The target was conopressin-conophysin from Conus bayani.

Target sequence: DVDDGLGVRPCMFCSFGQCVGPHICCGAGGCEIGTLEASTCHEENENPIPCHVFGDRCLLKHPGNVHGNCVSPGVCCTDDTCSMHVGCL

Starting antibody Fv, numbered sequentially along each chain: VH: QVQLVQSGAEVKKPGSSVKVSCKASGGMFPNMYVHWVRQAPGQGLEWIGRIYPEIGDTNYNQKFKGRATITADKSTSTAYMELSSLRSEDTAVYYCAREGLLARHLLAYWGQGTLVTVSS VL: QIQLTQSPSSLSASVGDRVTITCSASSSVYRLYWYQQKPGKAPKAWIYYASNLQSGVPSRFSGSGSGTDYTLTISSLQPEDFATYYCQQDYSRPYTFGGGTKVEIK

A model of the two together, with the target as the first chain:
């Protein structure tokens, strides 16, 4: 149910995609972690106003069916981690 | 799954220092904030600070400025919190906690806690 | 820094009761979190952004509020719900917690 589009503003964008975490930006070409461009996402992490990450829901089956968002082709991010996921292709 | 395992309980004398470790597994350790929170016996929760391990960026509760040092070792996926000049009122359970990625700033995963007892 | 005042500090209730816990902030906050803690255990994330239930949290729990006033409600109290509940804000550093509300069996 997280990120189902409940009218919350979208999270900030970097030049090629959307901020998913403090130094993580994901777009059509993949995710960048810890790069100069992805580090601009720190500004969103300091913003106390809630935001949502775009993307269809995805499900990681282990250990207990954790829901996340398809943040890039083939990439599902949950609160636990980001991983490759065929359901996001 | 994300797990945080902390070092064992410690008994310390006033004026000394303690360093508590927090080993993370099952997640993106260097790219997620780790927080430290303490709880004195029978009391509520108190935020100490946080670290972003990839670059070592830290923020501290001003109350602990000069006494608390939060560090991380990316190669072992371990965060540390050192508290110096210990006093009896520093007796508490010290927790590490990792943020959720999508639920920003939520302390989603907690270590088991480390009891630090300061007594003469 | 932002003070969070929880009310009541403790309460006694029977299984099946509706329980409401309040958290009042000294100034407006935008993201308000709730944690459940049982004796001898670490806190557990329970509710985030005022009203979203963490995975695994029973639907009898709900959260609401905005600005300075927030509530956590248990519609029909169960034996496993007896715990201390803490609110937390992240709008301004230092991040602060409420003093807790202990829910006890009557």
């Amino acid at each position: 149910d997280v990120d189902d589009g409940l009218g919350v503003r979208p999270c900030m964008f970097c030049s090629f995609g959307q901020c998913v975490g403090p130094h993580i930006c994901c777009g059509a070409g993949g995710c960048e972690i810890g790069t100069l461009e992805a580090s601009t996402c720190h500004e969103e992490n300091e913003n106390p106003i809630p935001c949502h990450v775009f993307g269809d829901r995805c499900l990681l089956k282990h250990p207990g069916n954790v829901h996340g968002n398809c943040v890039s082709p083939g990439v599902c991010c949950t609160d636990d981690t980001c991983s490759m996921h065929v359901g996001c292709l | 799954q994300v797990q945080l395992v902390q070092s064992g309980a410690e008994v310390k004398k006033p004026g000394s220092s303690v360093k508590v470790s927090c080993k993370a597994s099952g997640g993106m350790f260097p790219n997620m904030y780790v927080h430290w929170v303490r709880q004195a016996p029978g009391q509520g929760l108190e935020w100490i600070g946080r670290i972003y391990p990839e670059i070592g960026d830290t923020n501290y509760n001003q109350k602990f400025k000069g006494r608390a040092t939060i560090t991380a070792d990316k190669s072992t996926s371990t965060a540390y919190m050192e508290l110096s000049s210990l006093r009896s009122e520093d007796t508490a359970v010290y927790y590490c906690a990792r943020e959720g990625l999508l639920a920003r700033h939520l302390l989603a995963y907690w270590g088991q806690g480390t009891l630090v007892t300061v007594s003469s | 820094q932002i003070q969070l005042t929880q009310s009541p500090s403790s309460l006694s209730a029977s299984v099946g009761d509706r329980v409401t816990i309040t958290c009042s902030a000294s100034s407006s906050v935008y993201r308000l979190y709730w944690y459940q803690q049982k004796p001898g255990k670490a806190p557990k994330a329970w509710i985030y952004y005022a009203s979203n239930l963490q995975s695994g949290v029973p639907s009898r729990f709900s959260g609401s509020g905005s600005g300075t006033d927030y509530t956590l409600t248990i519609s029909s109290l169960q034996p496993e719900d007896f715990a201390t509940y803490y609110c937390q804000q992240d709008y301004s550093r230092p991040y602060t917690f409420g003093g807790g509300t202990k829910v006890e069996i009557k």

All structures and binding outcomes described here were predicted computationally, and none was measured in an assay.

## Round 1: heavy-chain E99Y

The mutation E99Y replaced a CDR-H3 glutamate that only grazed target N45. Compared with the starting design, it was predicted to reduce affinity greatly. The complex could not be modelled reliably, so the cause was uncertain, although an aromatic ring may have been too bulky for the base of the loop. The starting sequence remained the working design.

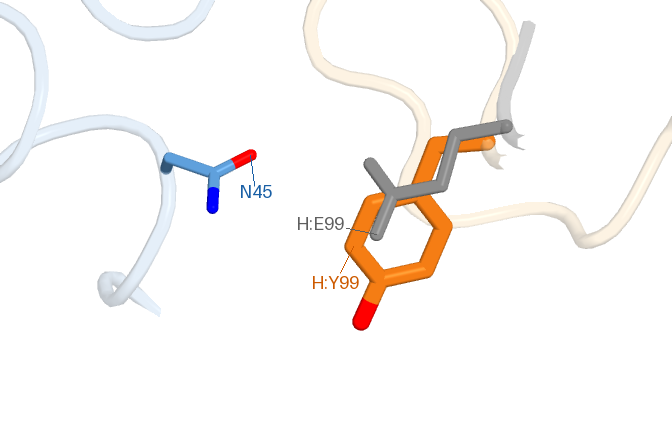
Heavy-chain E99Y beside target N45, with the old side chain in gray, the new one in orange and the target in blue. In every panel, a dashed line is a polar contact in that particular model; only those that persist from model to model count as bonds in the text.

## Round 2: heavy-chain N31F/Y52L and light-chain D90A

Three residues changed together. Heavy-chain N31 (CDR-H1) had rested on target I33, and heavy-chain Y52 (CDR-H2) on target P22 and H23, while light-chain D90 (CDR-L3) had no persistent partner. Much tighter binding was computed for the combination, which became the working design.

F31 covered target I33 and G34, L52 lay against target P22 and H42, and A90 still made no lasting contact. Broader nonpolar packing may have helped, but the gain could not be assigned to any one mutation.

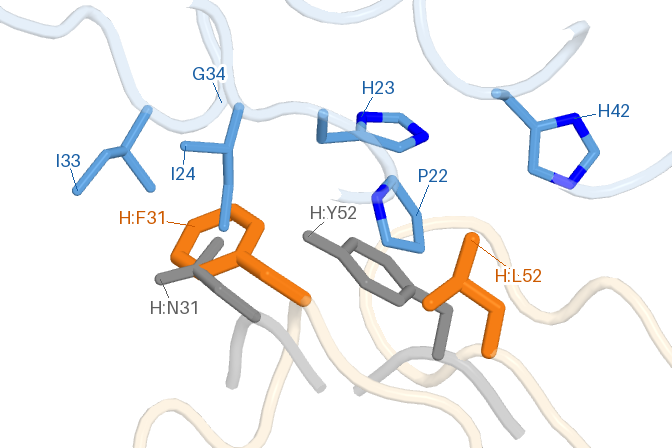
Heavy-chain N31F/Y52L with target P22, H23, I33, G34 and H42.

## Round 3: light-chain Y30H

The Y30H variant altered a CDR-L1 tyrosine that lay against target I49 and P50. It was predicted to be a weaker binder than the working design and was set aside. Histidine kept both contacts and added a hydrogen bond to target D3, so the local contacts did not explain the decline. Elsewhere, heavy-chain Y33 lost its packing against target P22.

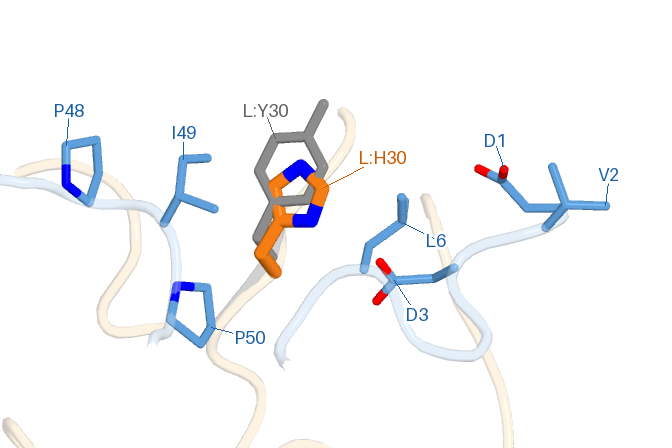
Light-chain Y30H with target D3, I49 and P50.

## Round 4: heavy-chain L101S

In CDR-H3, L101 packed against target V20, C77 and D79, and its backbone hydrogen-bonded to D79. With L101S, predicted affinity fell sharply, and leucine was retained. No dependable binding geometry emerged. A small polar serine probably could not supply the nonpolar packing that steadied the loop against target D79.

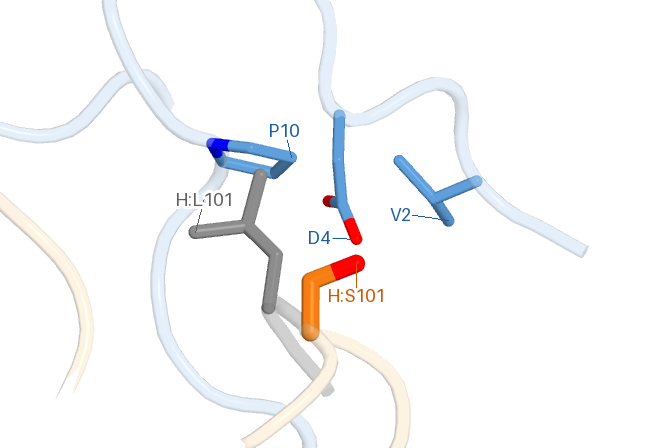
Heavy-chain L101S, with the old binder laid onto the new pose, near target V2, D4 and P10.

## Round 5: heavy-chain E99H

E99H replaced the CDR-H3 glutamate, which now lay at the margin of target N45 and D79. Relative to the working design, it was predicted to reduce affinity and was not kept. Histidine reached target P22, while heavy-chain L101 lost contact with target V20. Together with E99Y, this suggested that the glutamate's charge or shape supported the loop in a way that neither ring could.

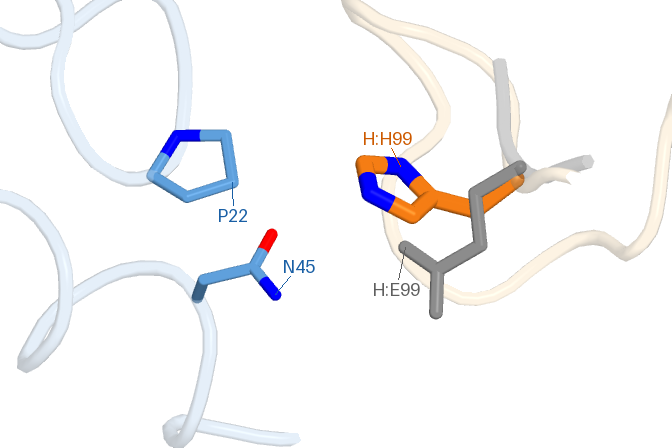
Heavy-chain E99H with target P22 and N45.

## Round 6: heavy-chain L101V/H105N/Y109H

These mutations all lay in CDR-H3. L101 had contacted target V20, C77 and D79, H105 had packed against target N45, and Y109 against target D79 and D80. Each also hydrogen-bonded to the target backbone. Much weaker binding was computed, and the variant was discarded. Its placement on the target was uncertain. Shortening three contacting side chains may have loosened the loop, but their effects could not be separated.

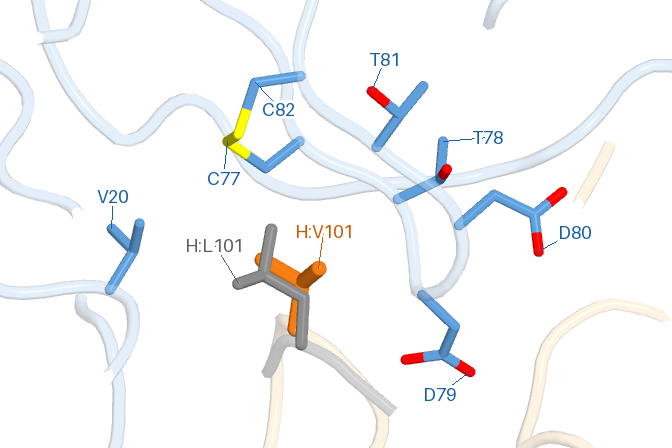
Heavy-chain L101V with target V20, C77, D79 and D80.

## Round 7: heavy-chain Y33H/L102H and light-chain Y30M

Heavy-chain Y33 (CDR-H1) had touched target P22 and hydrogen-bonded to target H42. Heavy-chain L102 (CDR-H3) had nestled among target V53, G68, N69, C77 and T78, and light-chain Y30 against target I49 and P50. The triple variant was predicted to be a far weaker binder than the working design and was dropped. No trustworthy complex was obtained. Placing polar histidine in the leucine's niche was one possible cause, although no mutation was isolated.

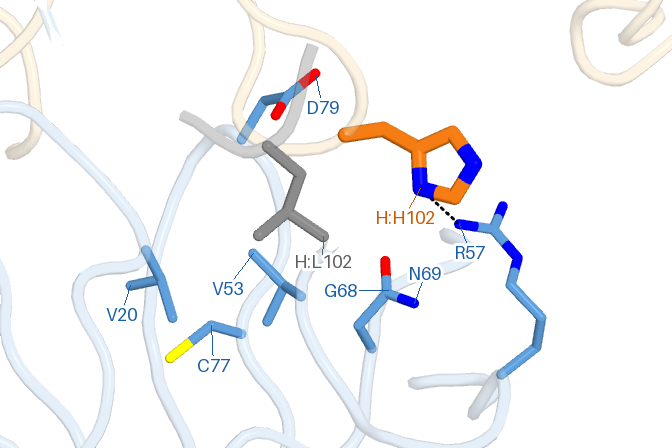
Heavy-chain L102H with target V53, G68, N69, C77 and D79.

## Round 8: light-chain Y30G

Y30G removed the CDR-L1 side chain that rested on target I49 and P50. Predicted affinity stayed about where it was, and the working design kept tyrosine. Glycine only brushed target P48 and P50. The ring therefore seemed dispensable, or its loss was offset by changes such as a hydrogen bond gained between heavy-chain Y109 and target D80.

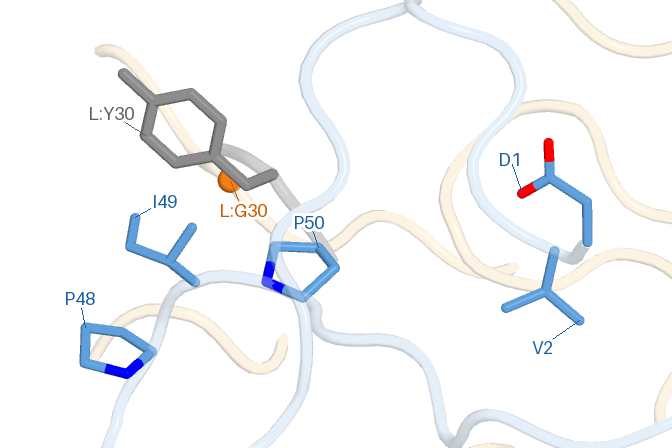
Light-chain Y30G with target P48, I49 and P50.

## Round 9: heavy-chain I55L

I55, in CDR-H2, made only glancing contact with target H23 and H42. Compared with the working design, I55L was predicted to lower affinity and was not adopted. Leucine packed against target H23, but heavy-chain V2 and L102 lost their packing against target D80 and N69, respectively. Closer contact at this edge may have come at the expense of the fit elsewhere.

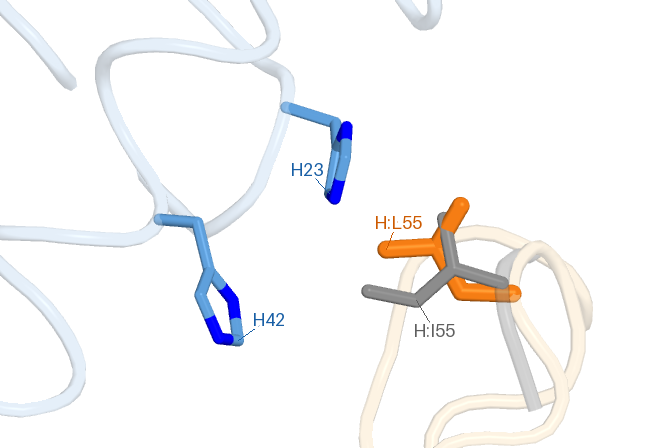
Heavy-chain I55L with target H23 and H42.

## Round 10: light-chain Y30S

Y30S put serine in place of the tyrosine lying on target I49 and P50. Weaker binding was computed, and the working design was unchanged. Serine touched target P50 and hydrogen-bonded to the backbone of target P48. Because glycine had been tolerated, loss of the ring was not a sufficient explanation. Serine and histidine perhaps both gave up more in interactions with water than their new hydrogen bonds repaid.

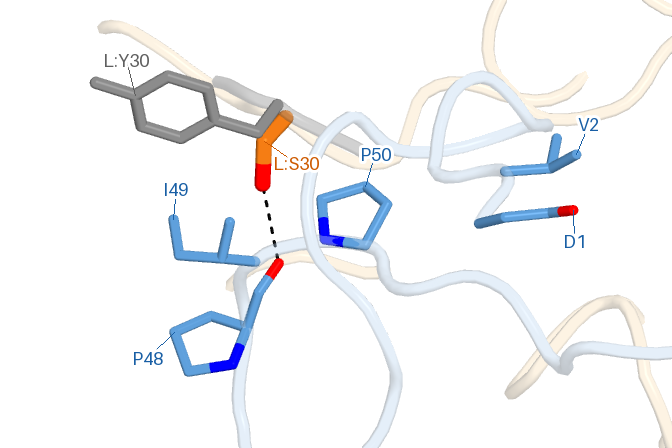
Light-chain Y30S with target P48, I49 and P50.

## Round 11: heavy-chain L102Y

The L102Y variant enlarged the CDR-H3 residue that sat among target V53, G68, N69, C77 and T78 and bonded through its backbone to target D79. It was predicted to be much the weaker binder and was rejected. The modelling gave no reliable arrangement of the complex. The niche was plausibly too confined for tyrosine, consistent with the earlier variant containing L102H.

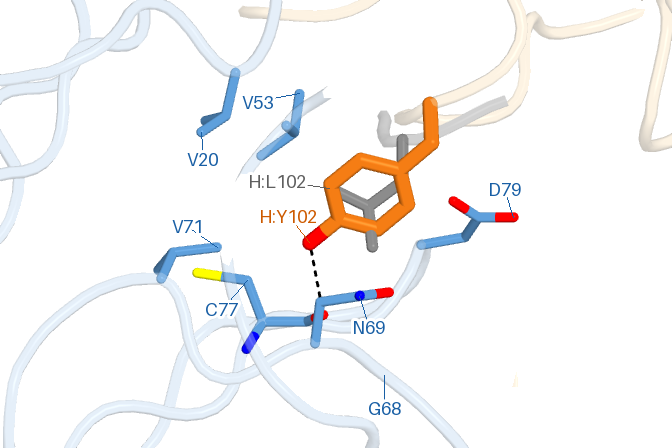
Heavy-chain L102Y with target V53, G68, N69, C77 and D79.

## Round 12: heavy-chain R104L

R104, in CDR-H3, hydrogen-bonded to target N45 and to the backbone of target C19 and V20, and it leaned on target C51. With R104L, predicted affinity dropped steeply, so arginine stayed. The new contacts could not be established. Leucine has no side-chain donors for backbone carbonyls, which probably cost the loop a polar anchor.

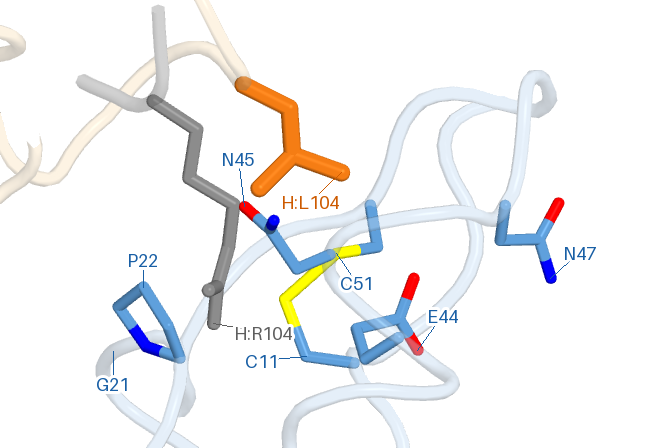
Heavy-chain R104L with target G21, E44, N45 and C51.

## Round 13: heavy-chain R104F

R104F substituted an aromatic ring for the same arginine, the partner of target C19, V20, N45 and C51. It was predicted to reduce affinity greatly relative to the working design and was not carried forward. The binding mode was again unresolved. Bulk alone apparently could not replace the charge and hydrogen bonds of the guanidinium group.

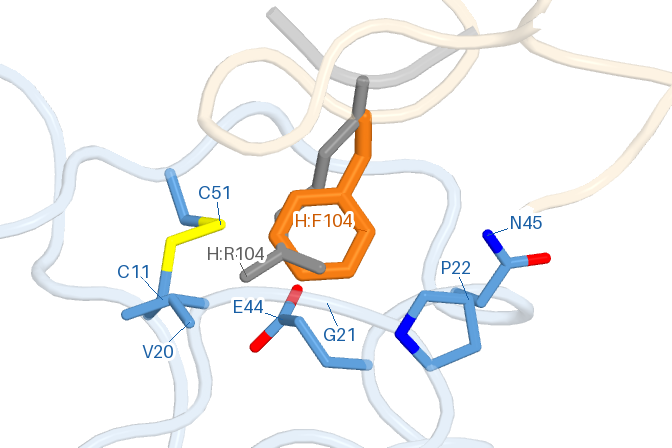
Heavy-chain R104F with target V20, E44, N45 and C51.

## Round 14: light-chain S55Y

S55Y enlarged a CDR-L2 serine that skirted target N65, V66 and H67. The computed result was weaker binding, and serine was retained. Tyrosine packed against and hydrogen-bonded to target H67, but heavy-chain contacts were rearranged, with M28 leaving target T81 and F31 leaving target G34. Accommodating the ring may have nudged the heavy chain out of a better fit.

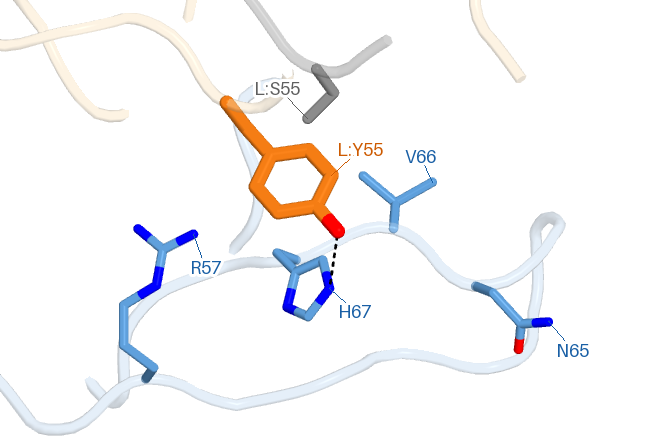
Light-chain S55Y with target N65, V66 and H67.

## Round 15: heavy-chain A103N

The A103N variant changed a CDR-H3 alanine whose only contact was a hydrogen bond from its backbone to target D79. It was predicted to be the stronger binder and became the working design.

Asparagine preserved that bond and added both packing and a side-chain hydrogen bond to the same aspartate. An amide donor suits a carboxylate, and this reinforcement probably outweighed the packing lost by neighbouring heavy-chain L101, L102 and R104.

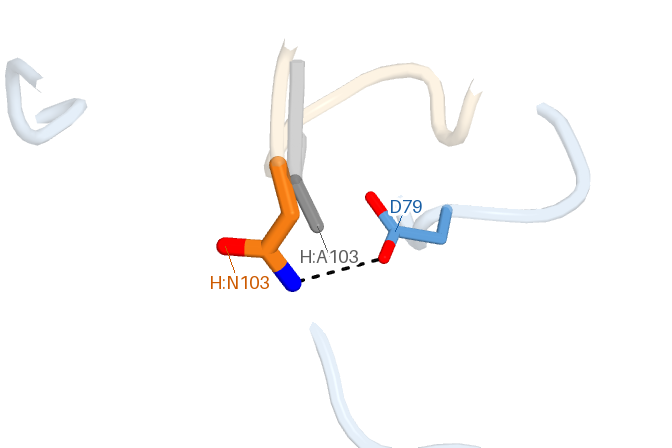
Heavy-chain A103N with target D79.

## Round 16: heavy-chain I55N

The CDR-H2 isoleucine still lay at the fringe of target H23 and H42. With I55N, predicted affinity was essentially unchanged, and the mutation was not kept. Asparagine only grazed target H23. Hydrophobicity thus seemed unnecessary here, and both residues that stayed loosely engaged fared better than the more closely packed leucine had.

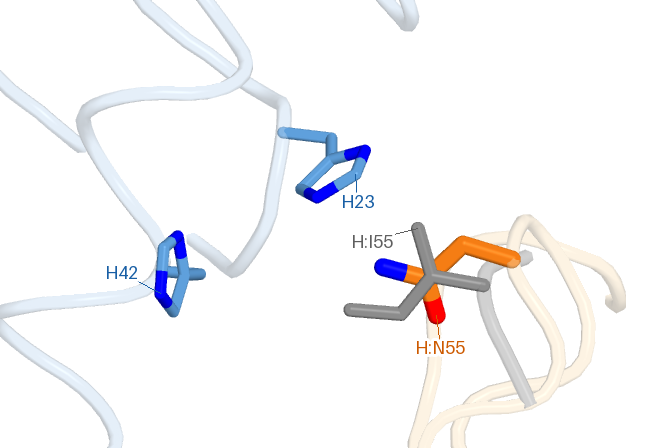
Heavy-chain I55N with target H23 and H42.

## Round 17: light-chain R31G

R31G removed a CDR-L1 side chain that rested against target P50. It was predicted to enhance affinity slightly and entered the working design. Glycine scarcely reached that proline, while heavy-chain D57 gained a hydrogen bond to target H42. The long, flexible arginine may have cost more to hold in place than its packing returned, although so small a difference allowed no firm explanation.

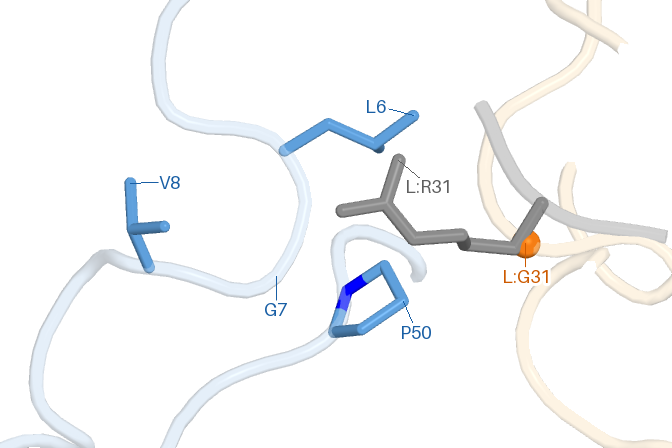
Light-chain R31G with target L6, G7, V8 and P50.

## Round 18: heavy-chain R104G

R104G removed the CDR-H3 side chain that now packed against target E44 and N45 and hydrogen-bonded to N45 and the backbone of target C19 and V20. Far weaker binding was computed, and arginine was retained. Glycine made no stable contact, and the antibody shifted on the target. As with leucine and phenylalanine, the likely cause was loss of the polar interactions that positioned the loop.

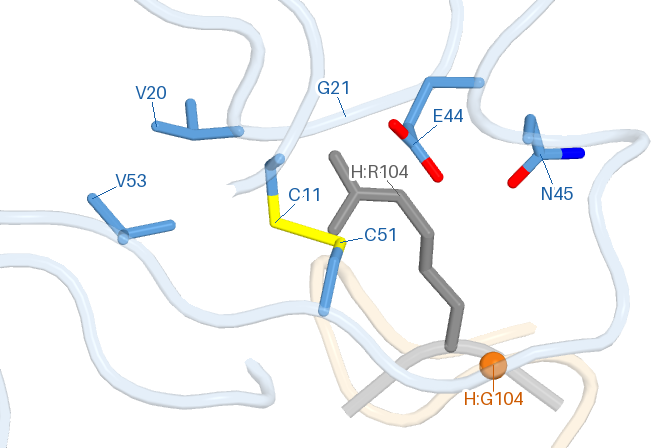
Heavy-chain R104G with target V20, E44, N45 and C51.

## Round 19: light-chain Y49F

The Y49F variant lacked the hydroxyl of a CDR-L2 tyrosine that lay on target P50. It was predicted to be neither stronger nor weaker than the working design and was not adopted. Phenylalanine maintained that contact and also reached target V8, suggesting that the hydroxyl contributed little.

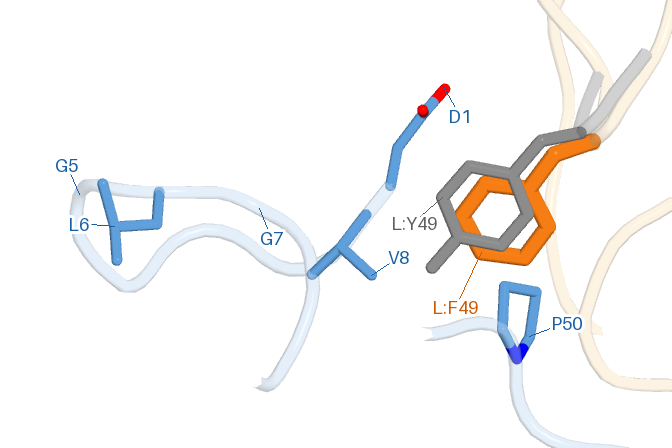
Light-chain Y49F with target V8 and P50.

## The resulting design and the target's preferences

The best design carried heavy-chain N31F/Y52L/A103N and light-chain R31G/D90A. It was predicted to bind far more strongly than the starting antibody, and its interface was modelled with confidence.

Final sequence: VH: QVQLVQSGAEVKKPGSSVKVSCKASGGMFPFMYVHWVRQAPGQGLEWIGRILPEIGDTNYNQKFKGRATITADKSTSTAYMELSSLRSEDTAVYYCAREGLLNRHLLAYWGQGTLVTVSS VL: QIQLTQSPSSLSASVGDRVTITCSASSSVYGLYWYQQKPGKAPKAWIYYASNLQSGVPSRFSGSGSGTDYTLTISSLQPEDFATYYCQQAYSRPYTFGGGTKVEIK

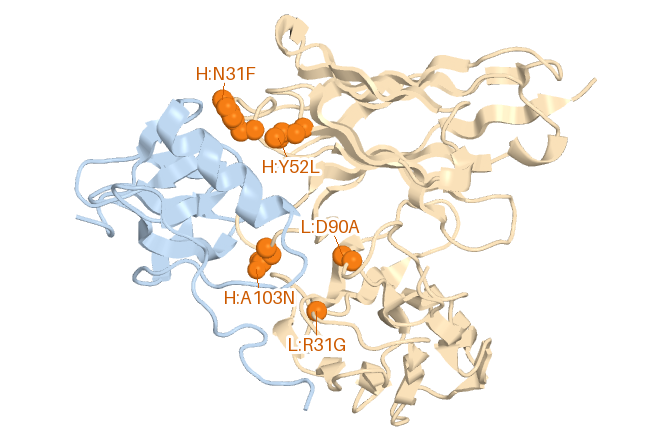
The whole final complex, with the target in pale blue, the binder in pale orange and the side chains that differ from the start as orange spheres.

The predictions favored an interface carried by heavy-chain CDR-H3. The backbone of residues 101 to 103 hydrogen-bonded to target D79, and asparagine at 103 added a side-chain bond. Leucine was preferred at 101, against target V20, and at 102, against target N69, C77 and T78. Arginine was strongly preferred at 104, where it reached target N45 and the backbone of target C19 and V20. Glutamate was favored at 99 despite its slight contact.

Around this core, the favored design placed hydrophobic heavy-chain F31 against target H23, I24, I33 and G34, and heavy-chain L52 against target P22 and H42, although their benefit was seen only together with light-chain D90A. Heavy-chain R50 and light-chain R93 formed salt bridges with target E46 but were never varied. The periphery accepted glycine at light-chain 30 and 31, phenylalanine at light-chain 49 and asparagine at heavy-chain 55.

In the heavy chain, the predictions argued against replacing R104, introducing rings at 99 or 102, or making 101 small and polar. They also disfavored several mutations that added peripheral contacts, namely heavy-chain I55L and light-chain Y30H, Y30S and S55Y. Strengthening the existing hold on target D79 served predicted binding better than these new contacts at the rim.